Interviewer: This site on a DUF1857 family protein from Sutterellaceae mixes exposed hydrophobic side chains with charged and polar ones, so a binder has to cover greasy surface beside groups that prefer water.

The target is: MIKVHEHSIEVTNQNDTLFNLLTVPNLLRHLEHYAKHPHEYFEPLENSEVTEMFEDGRQVFYRVLHFGSMDVKDKVTFINDLTMVIDIERTEDYPGSRLTIKIETFEANQTIRLHFIYEEDSTVAPKEDIFLSLRRKAYEQKDKDMVERIRQRADHLPALS

The starting 63-residue minibinder is: DEEVKEIIEKILDVIDNPGDDSVEELEKLLEELDDIYPGIGKNPEIQYLFKKFLKEFKKIEKK

Co-folded model of the target and the binder:
């Protein structure tokens, strides 16, 4: 797999009114909700089918995402308390890909960030460089919108079910 | 390649600098891009970007 893009979004810091609500454990629970209920975070997503599993002591979600014109199959793995990985199944039209989301903390202002790493199967995507700037813009905007949604819901810690 | 790069630059410019005709411009640019590379407009992340900004620009037009 080849790295396509990488970026970070600050979620909160000690001067933020939401600081006491957006702790690392609470952010992890928001990420679990994001994995389980993606339609609440992706406006264009019409419907999803999510099956929760436990594999090798790790929480895993097998998903089918319905975007109207196409379906996407992926697997979400919570590797540890700070990292979740989304493995997106390849199709005839799209390469297989991976999104890694890491919770990062920094002593400066007690800042908490989400770090996003996008990777793709390079053997399937010729001409990627032509679309790279467009794809990066799309990734950043999608991730910004997810963080904004989490912040909007910060005082409603998601139910675990 | 130069034609595709110009289309992509125009798309990014419309997103960053919306105007009165932004919906029409973005729709035309998406069609042009899909004509050259069928299926790229169906990429989930690219599709998300277009749906988001078309919806945003349509709200601006209704003002």
């Amino acid at each position: 797999m080849i790295k396509v893009h990488e970026h970070s979004i600050e979620v909160t810091n000690q001067n933020d009114t939401l600081f006491n609500l957006l702790t690392v454990p609470n952010l992890l629970r928001h990420l679990e909700h994001y994995a389980k209920h993606p339609h609440e975070y992706f406006e264009p997503l019409e419907n999803s089918e999510v099956t929760e599993m436990f594999e090798d002591g790790r929480q895993v979600f097998y998903r089918v995402l319905h975007f109207g014109s196409m379906d996407v199959k992926d697997k979400v793995t919570f590797i540890n308390d700070l990292t979740m990985v989304i493995d997106i199944e390849r199709t005839e039209d799209y390469p297989g890909s991976r999104l890694t989301i890491k919770i990062e903390t920094f002593e400066a202002n007690q800042t908490i960030r989400l770090h996003f790493i996008y990777e793709e199967d390079s053997t399937v995507a010729p001409k990627e460089d032509i679309f790279l700037s467009l794809r990066r813009k799309a990734y950043e905007q999608k991730d910004k919108d997810m963080v904004e949604r989490i912040r909007q819901r910060a005082d409603h810690l998601p139910a675990l079910s | 390649d130069e034609e595709v790069k110009e289309i992509i630059e125009k798309i990014l410019d419309v997103i960053d600098n919306p105007g009165d005709d932004s919906v029409e411009e973005l729709e035309k640019l998406l069609e042009e891009l899909d004509d050259i590379y069928p299926g790229i407009g169906k990429n989930p992340e690219i599709q998300y970007l277009f749906k988001k900004f078309l919806k945003e620009f349509k709200k601006i037009e209704k003002k």

How do they meet?

Designer: Binder helices 1 and 2 gather around target F131, with helix 1 also reaching target I130, L134 and K137. Helix 3 runs along the target helix from L134 to D145 and touches loops carrying target P44, F67 and M70. All structures and binding effects here are computed estimates, untested by experiment. Each candidate is compared with its parent, the best design so far.

Interviewer: Is the K52T candidate predicted to bind the target worse?

Designer: Yes, worse. Binder K52, on helix 3, lies against target Q141 and forms a salt bridge with target D145. Threonine is short and uncharged, so it probably forfeits that pairing, although the candidate has no reliable pose to inspect.

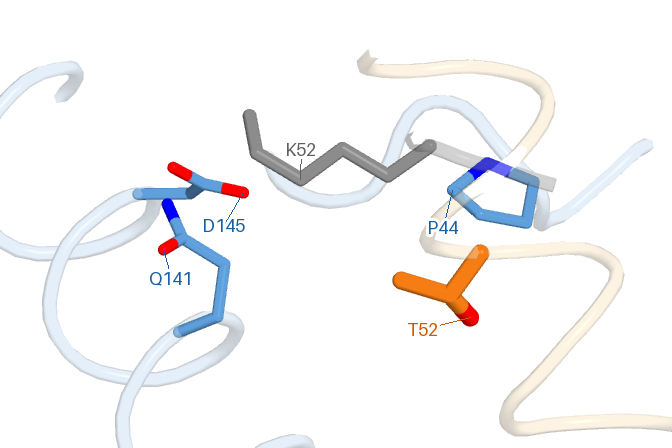
K52T near target P44, Q141 and D145, with the old side chain gray, the new one orange and target residues blue. The close-ups each come from a single predicted structure, whose polar contacts are dashed; some don't hold up in repeat predictions, and the text doesn't count them.

Interviewer: With K52L, is modeled binding tightened or loosened?

Designer: Greatly loosened, by the look of it. Again the binder cannot be placed with confidence. Leucine offers hydrocarbon but no charge for target D145, so both replacements suggest that lysine's positive tip matters.

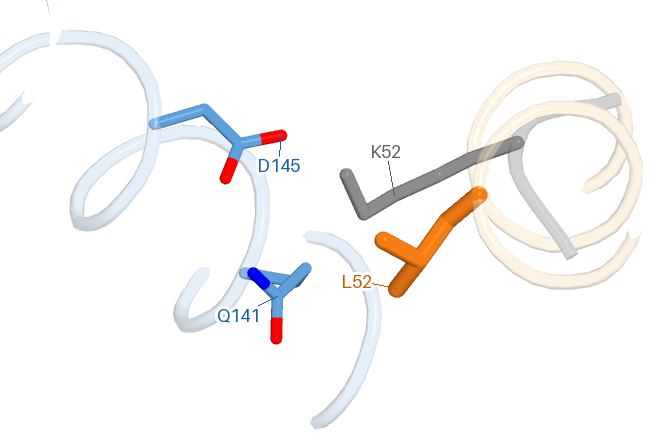
K52L beside target Q141 and D145.

Interviewer: Predicted gain, loss or no change from Q47K?

Designer: Essentially no change. The glutamine on binder helix 3 only grazes target F67, as does the lysine, which suggests a peripheral position. Binder I46 loses its contact with target R135 at no evident cost. The starting design remains the parent.

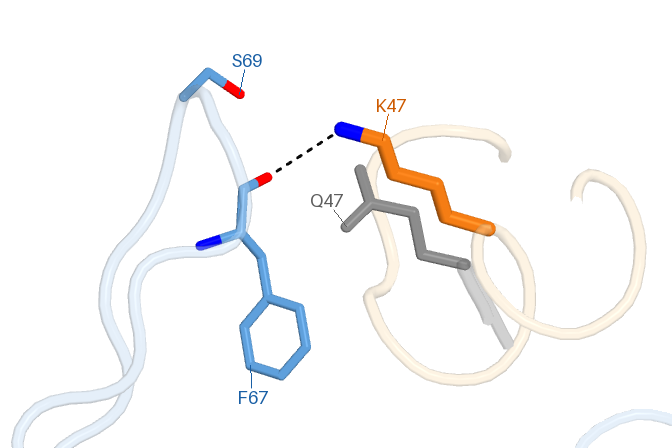
Q47K with target F67 and S69.

Interviewer: Is K5R/F53N expected to hold onto the target as well as before?

Designer: Yes, and even better, so it becomes the parent. Binder position 5, on helix 1, makes no steady contact with either side chain. On helix 3, F53 rests against target Q141, whereas N53 just brushes it. Binder Y48 gains a contact with target E43, and binder L33 loses target F131. A small amide may suit the polar surroundings of position 53, but the contacts don't clearly explain the gain, and neither mutation can be credited alone.

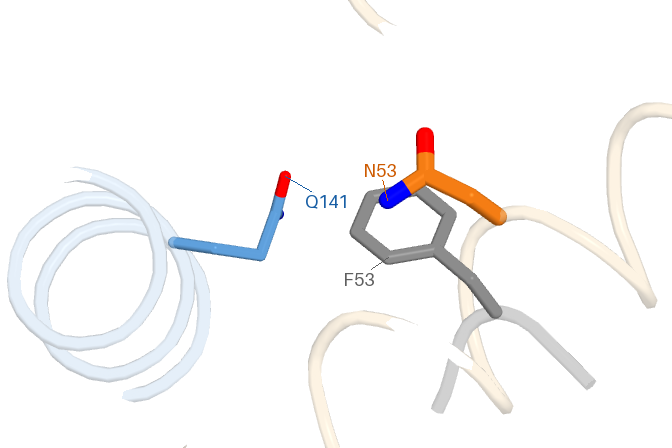
F53N beside target Q141.

Interviewer: Does E45M make this a better or a worse binder in the predictions?

Designer: A better binder, and the mutation is carried forward. On binder helix 3, E45 lies against target Y139 and K142. Methionine keeps both and adds target F42 and A138. Its flexible, nonpolar chain plausibly fills this recess without the cost of stripping water from a carboxylate. Elsewhere, binder I8 and I11 pick up target L134 and binder L33 regains target F131, while binder Y48 and L49 give up some packing against polar residues.

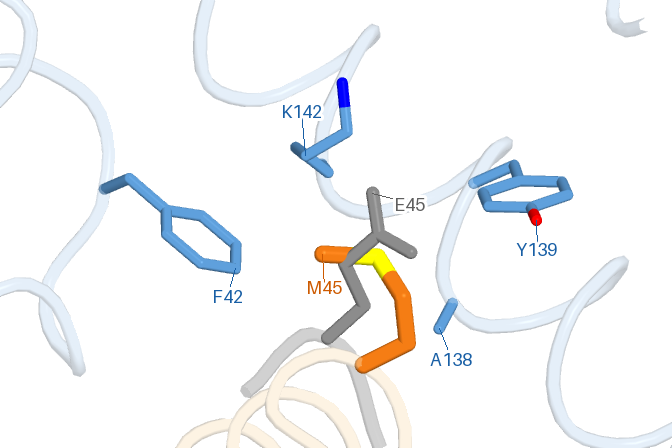
E45M among target F42, A138, Y139 and K142.

Interviewer: Is the Y48F candidate expected to bind worse?

Designer: No, better, and it is the new parent. Binder Y48, on helix 3, sits against target F42, P44, Q141 and K142, and hydrogen-bonds to target D145 and the backbone of Q141. Phenylalanine keeps the packing and loses those bonds. A hydroxyl must give up water to enter an interface, and perhaps these bonds don't repay that cost.

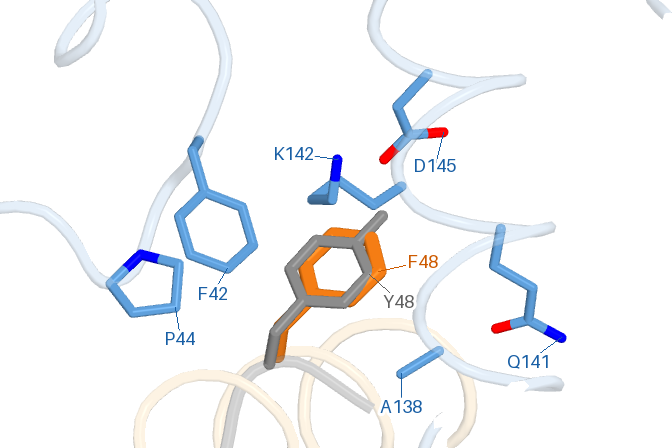
Y48F with target F42, P44, A138, Q141, K142 and D145.

Interviewer: With P44I in the binder, is predicted binding tightened or loosened?

Designer: Sharply loosened, it appears. The binder's proline, at the start of helix 3, nestles against target F67 and M70. The candidate yields no trustworthy pose. Proline restricts the backbone and often suits a helix's first turn, so lost rigidity is a possible cause, though a tentative one.

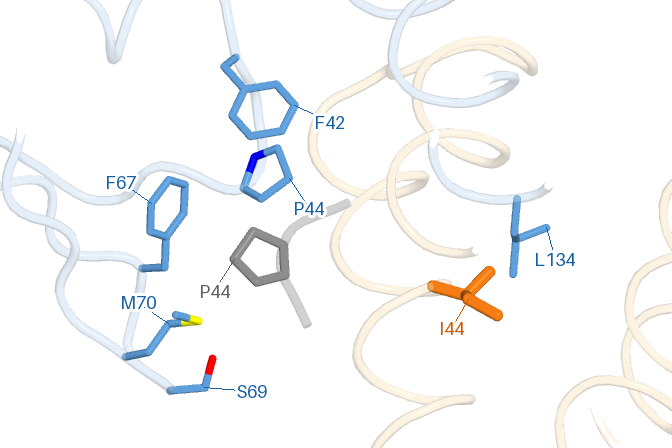
P44I laid onto the parent's pose, with target F42, P44, F67, S69, M70 and L134.

Interviewer: Gain, loss or no change from P44I/I60R?

Designer: A large predicted loss. Binder I60, late in helix 3, has no stable contact with the target, and the candidate's placement is too uncertain to say what arginine does. The result resembles P44I alone, so I60R offers no apparent rescue.

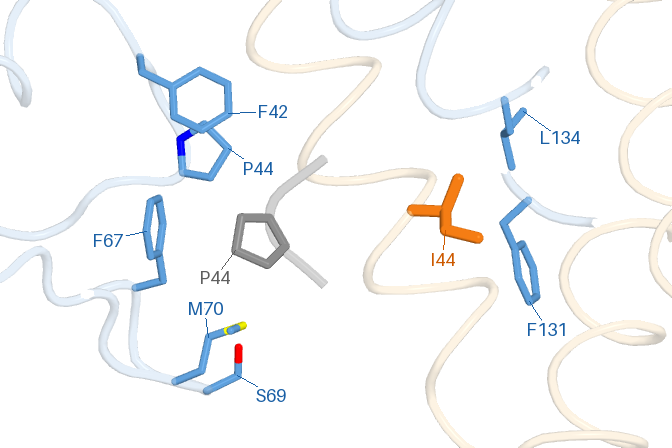
P44I overlaid on the parent's pose, near target F42, P44, F67, M70 and F131.

Interviewer: Does L12R/K42R still hold on as well in the model?

Designer: No, it holds on far less well. Binder L12, on helix 1, touches target S133, L134 and K137. Arginine loses L134 and brings a positive charge near K137. In the binder loop before helix 3, the backbone of K42 hydrogen-bonds to target S69, which R42 merely skims. Either change could contribute.

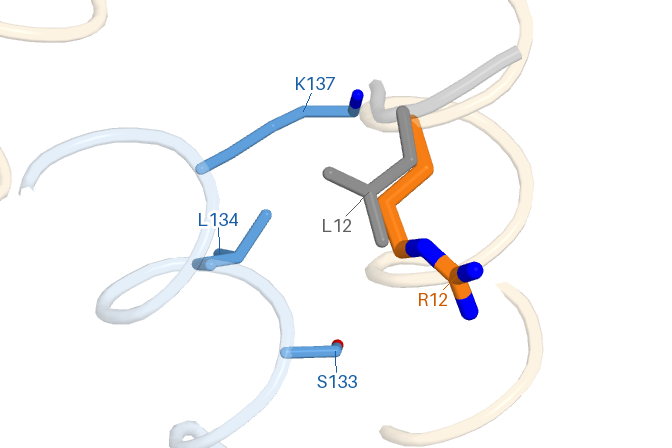
L12R with target S133, L134 and K137.

Interviewer: Would you expect a better or a worse binder from R5L/K42R?

Designer: Neither; predicted binding stays comparable, and the parent is unchanged. Binder R5 leans on target I130 in this parent, and leucine does likewise. R42 again lacks the bond to target S69, while binder L12 and L49 lose target S133 and L134, respectively. That loop hydrogen bond looks dispensable, unless R5L compensates for it.

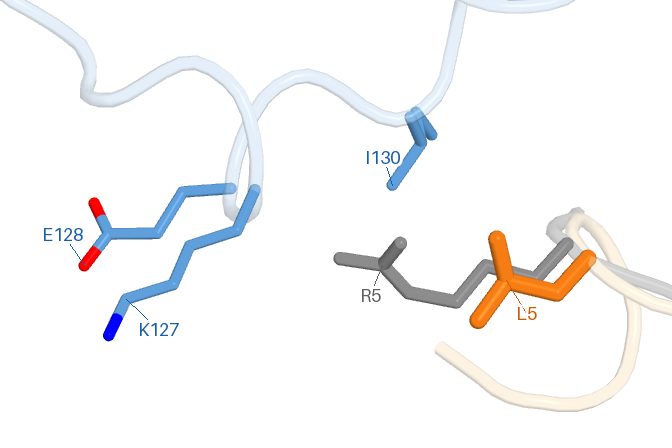
R5L near target K127, E128 and I130.

Interviewer: Is F48W going to bind worse, according to the predictions?

Designer: Yes, worse. Tryptophan retains the phenylalanine's partners and adds target A138, and binder F50 now reaches target L134. The added contacts don't explain a loss. The larger ring may simply fit this space less comfortably.

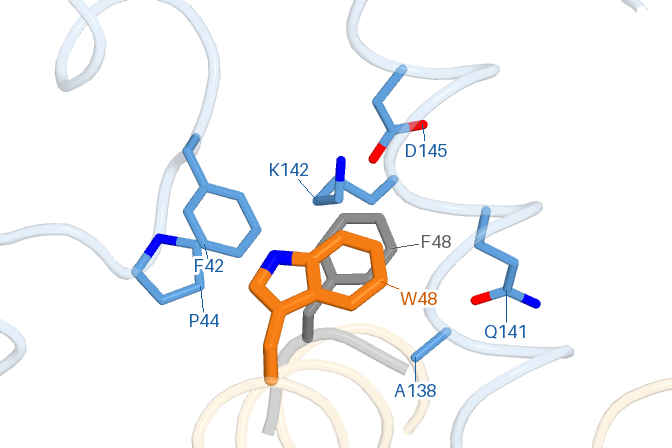
F48W among target F42, P44, A138, Q141, K142 and D145.

Interviewer: With L12R alone, is computed binding tightened or loosened?

Designer: Loosened, by the look of it. The arginine keeps only target S133, losing L134 and K137. Both candidates containing L12R lose target L134, which suggests that hydrophobic packing there matters. The drop is smaller than with L12R/K42R, so K42R may add a cost in that combination.

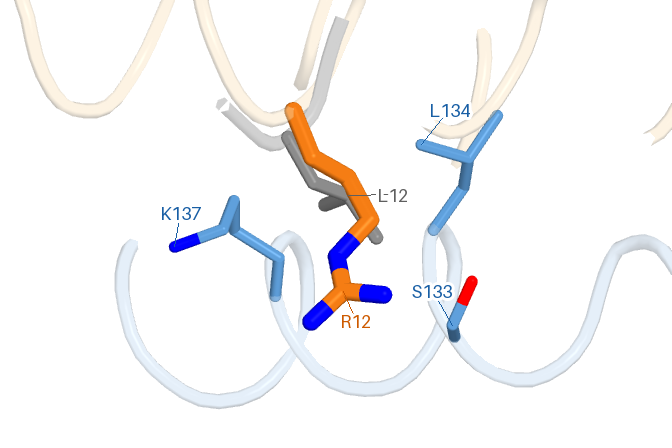
L12R beside target S133, L134 and K137.

Interviewer: Gain, loss or no change from L49K?

Designer: A large loss is predicted. Binder L49, on helix 3, fits against target L134, K137 and A138. No dependable pose emerges with lysine, which would presumably bury a charge on a largely nonpolar patch, close to the like charge of target K137.

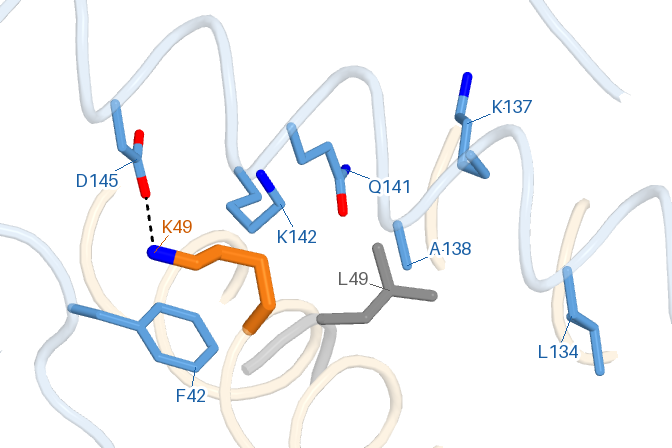
L49K with target residues including L134, K137, A138 and Q141.

Interviewer: Is L33K/N53D predicted to hold on as well as the parent?

Designer: No, much less well. In the parent, binder L33 on helix 2 touches target F131, and binder N53 now hydrogen-bonds to target Q141. The candidate's binding geometry is unresolved. Lysine could spoil the hydrophobic cover of F131, and aspartate lacks asparagine's hydrogen-bond donor, but their effects cannot be separated.

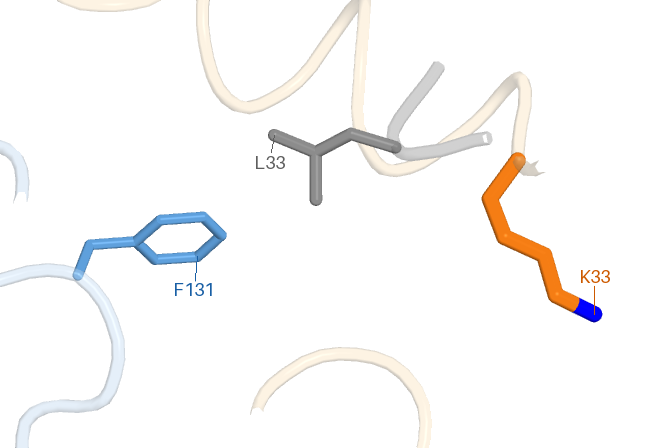
L33K laid onto the parent's pose, beside target F131.

Interviewer: Does D1L/D16L give a better or a worse predicted binder?

Designer: A far worse binder. At the binder's N terminus, leucine settles against target I130, which D1 hardly reaches. On helix 1, D16 forms a salt bridge with target K137, whereas L16 makes only glancing contact. Losing the bridge is the likelier cause, though neither mutation appears alone.

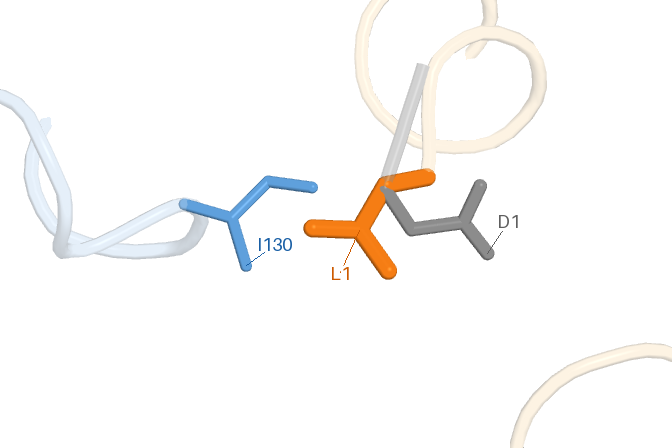
D1L beside target I130.

Interviewer: Is the F48I candidate expected to bind worse?

Designer: Yes, worse. Isoleucine keeps target F42 and P44 and gains F67, but loses Q141 and K142. Nearby contacts shift too: binder M45 loses target F42, and binder P44 trades target F67 for V72 and Y94. The shorter, branched side chain seems unable to span the target's loop and helix. Together with the tyrosine and tryptophan results, this suggests a preference for a plain phenyl ring.

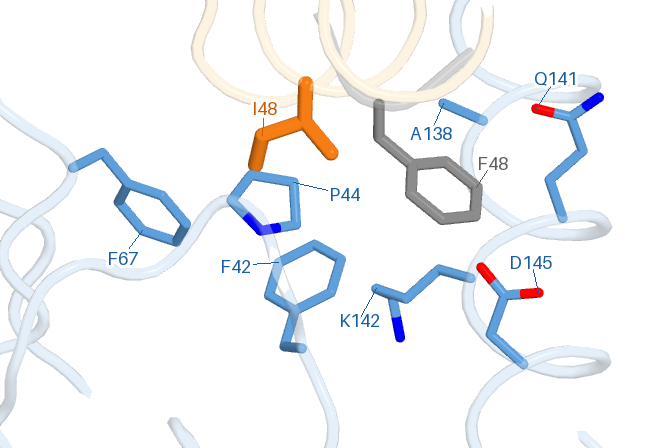
F48I with target residues including F42, P44, F67, Q141 and K142.

Interviewer: With P44I/Q47K, is modeled binding tightened or loosened?

Designer: Seemingly neither, so the parent stays. Binder I44 keeps target F67 and M70 and adds F42. Binder Q47 lightly touches target P44, K47 has no consistent partner, and binder L12 loses target S133. Q47K apparently offsets the large penalty of P44I, and the contacts don't reveal how. Proline therefore cannot be called indispensable.

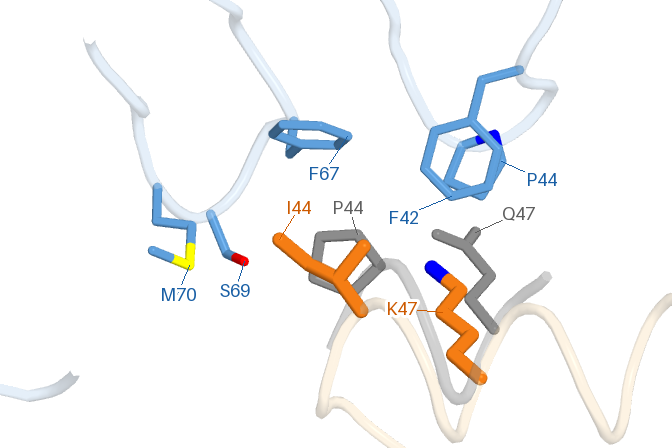
P44I/Q47K with target F42, P44, F67, S69 and M70.

Interviewer: Which design comes out best overall?

Designer: The one carrying K5R/E45M/Y48F/F53N. It is predicted to bind far better than the start, with a confidently modeled interface.

Its sequence is: DEEVREIIEKILDVIDNPGDDSVEELEKLLEELDDIYPGIGKNPMIQFLFKKNLKEFKKIEKK

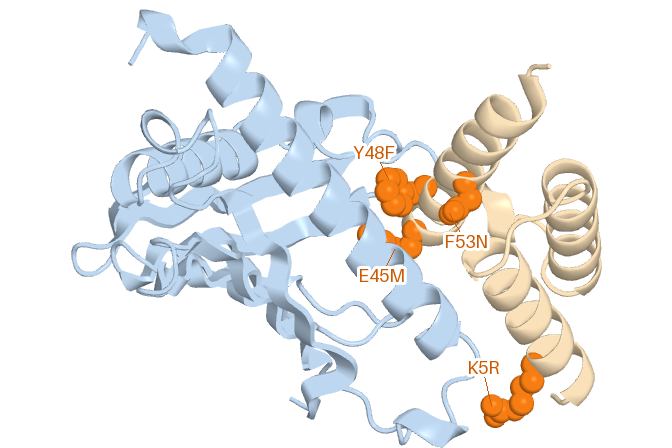
The whole final complex, with the target pale blue, the binder pale orange and side chains that differ from the start as orange spheres.

Interviewer: What does this target want from a binder?

Designer: The predictions favor a closely fitted nonpolar face on binder helix 3: methionine at 45 reaching target F42 and A138, phenylalanine at 48 spanning loop and helix, and leucine at 49 against target L134 and A138. On helix 1, they favor leucine at 12, also against target L134. Proline is the safer choice at binder position 44, where isoleucine is tolerated only alongside Q47K.

Around that core, they favor polar partners, most clearly binder K52 for target D145. Paired mutations give less direct support for binder D16 with target K137 and binder N53 with target Q141, as well as for binder L33 covering target F131. Binder positions 5 and 47 look more permissive. The predictions argue against putting charge into the hydrophobic contacts, removing the flanking salt bridges, or replacing the ring at 48 with something larger, shorter or more polar, even when that adds contacts.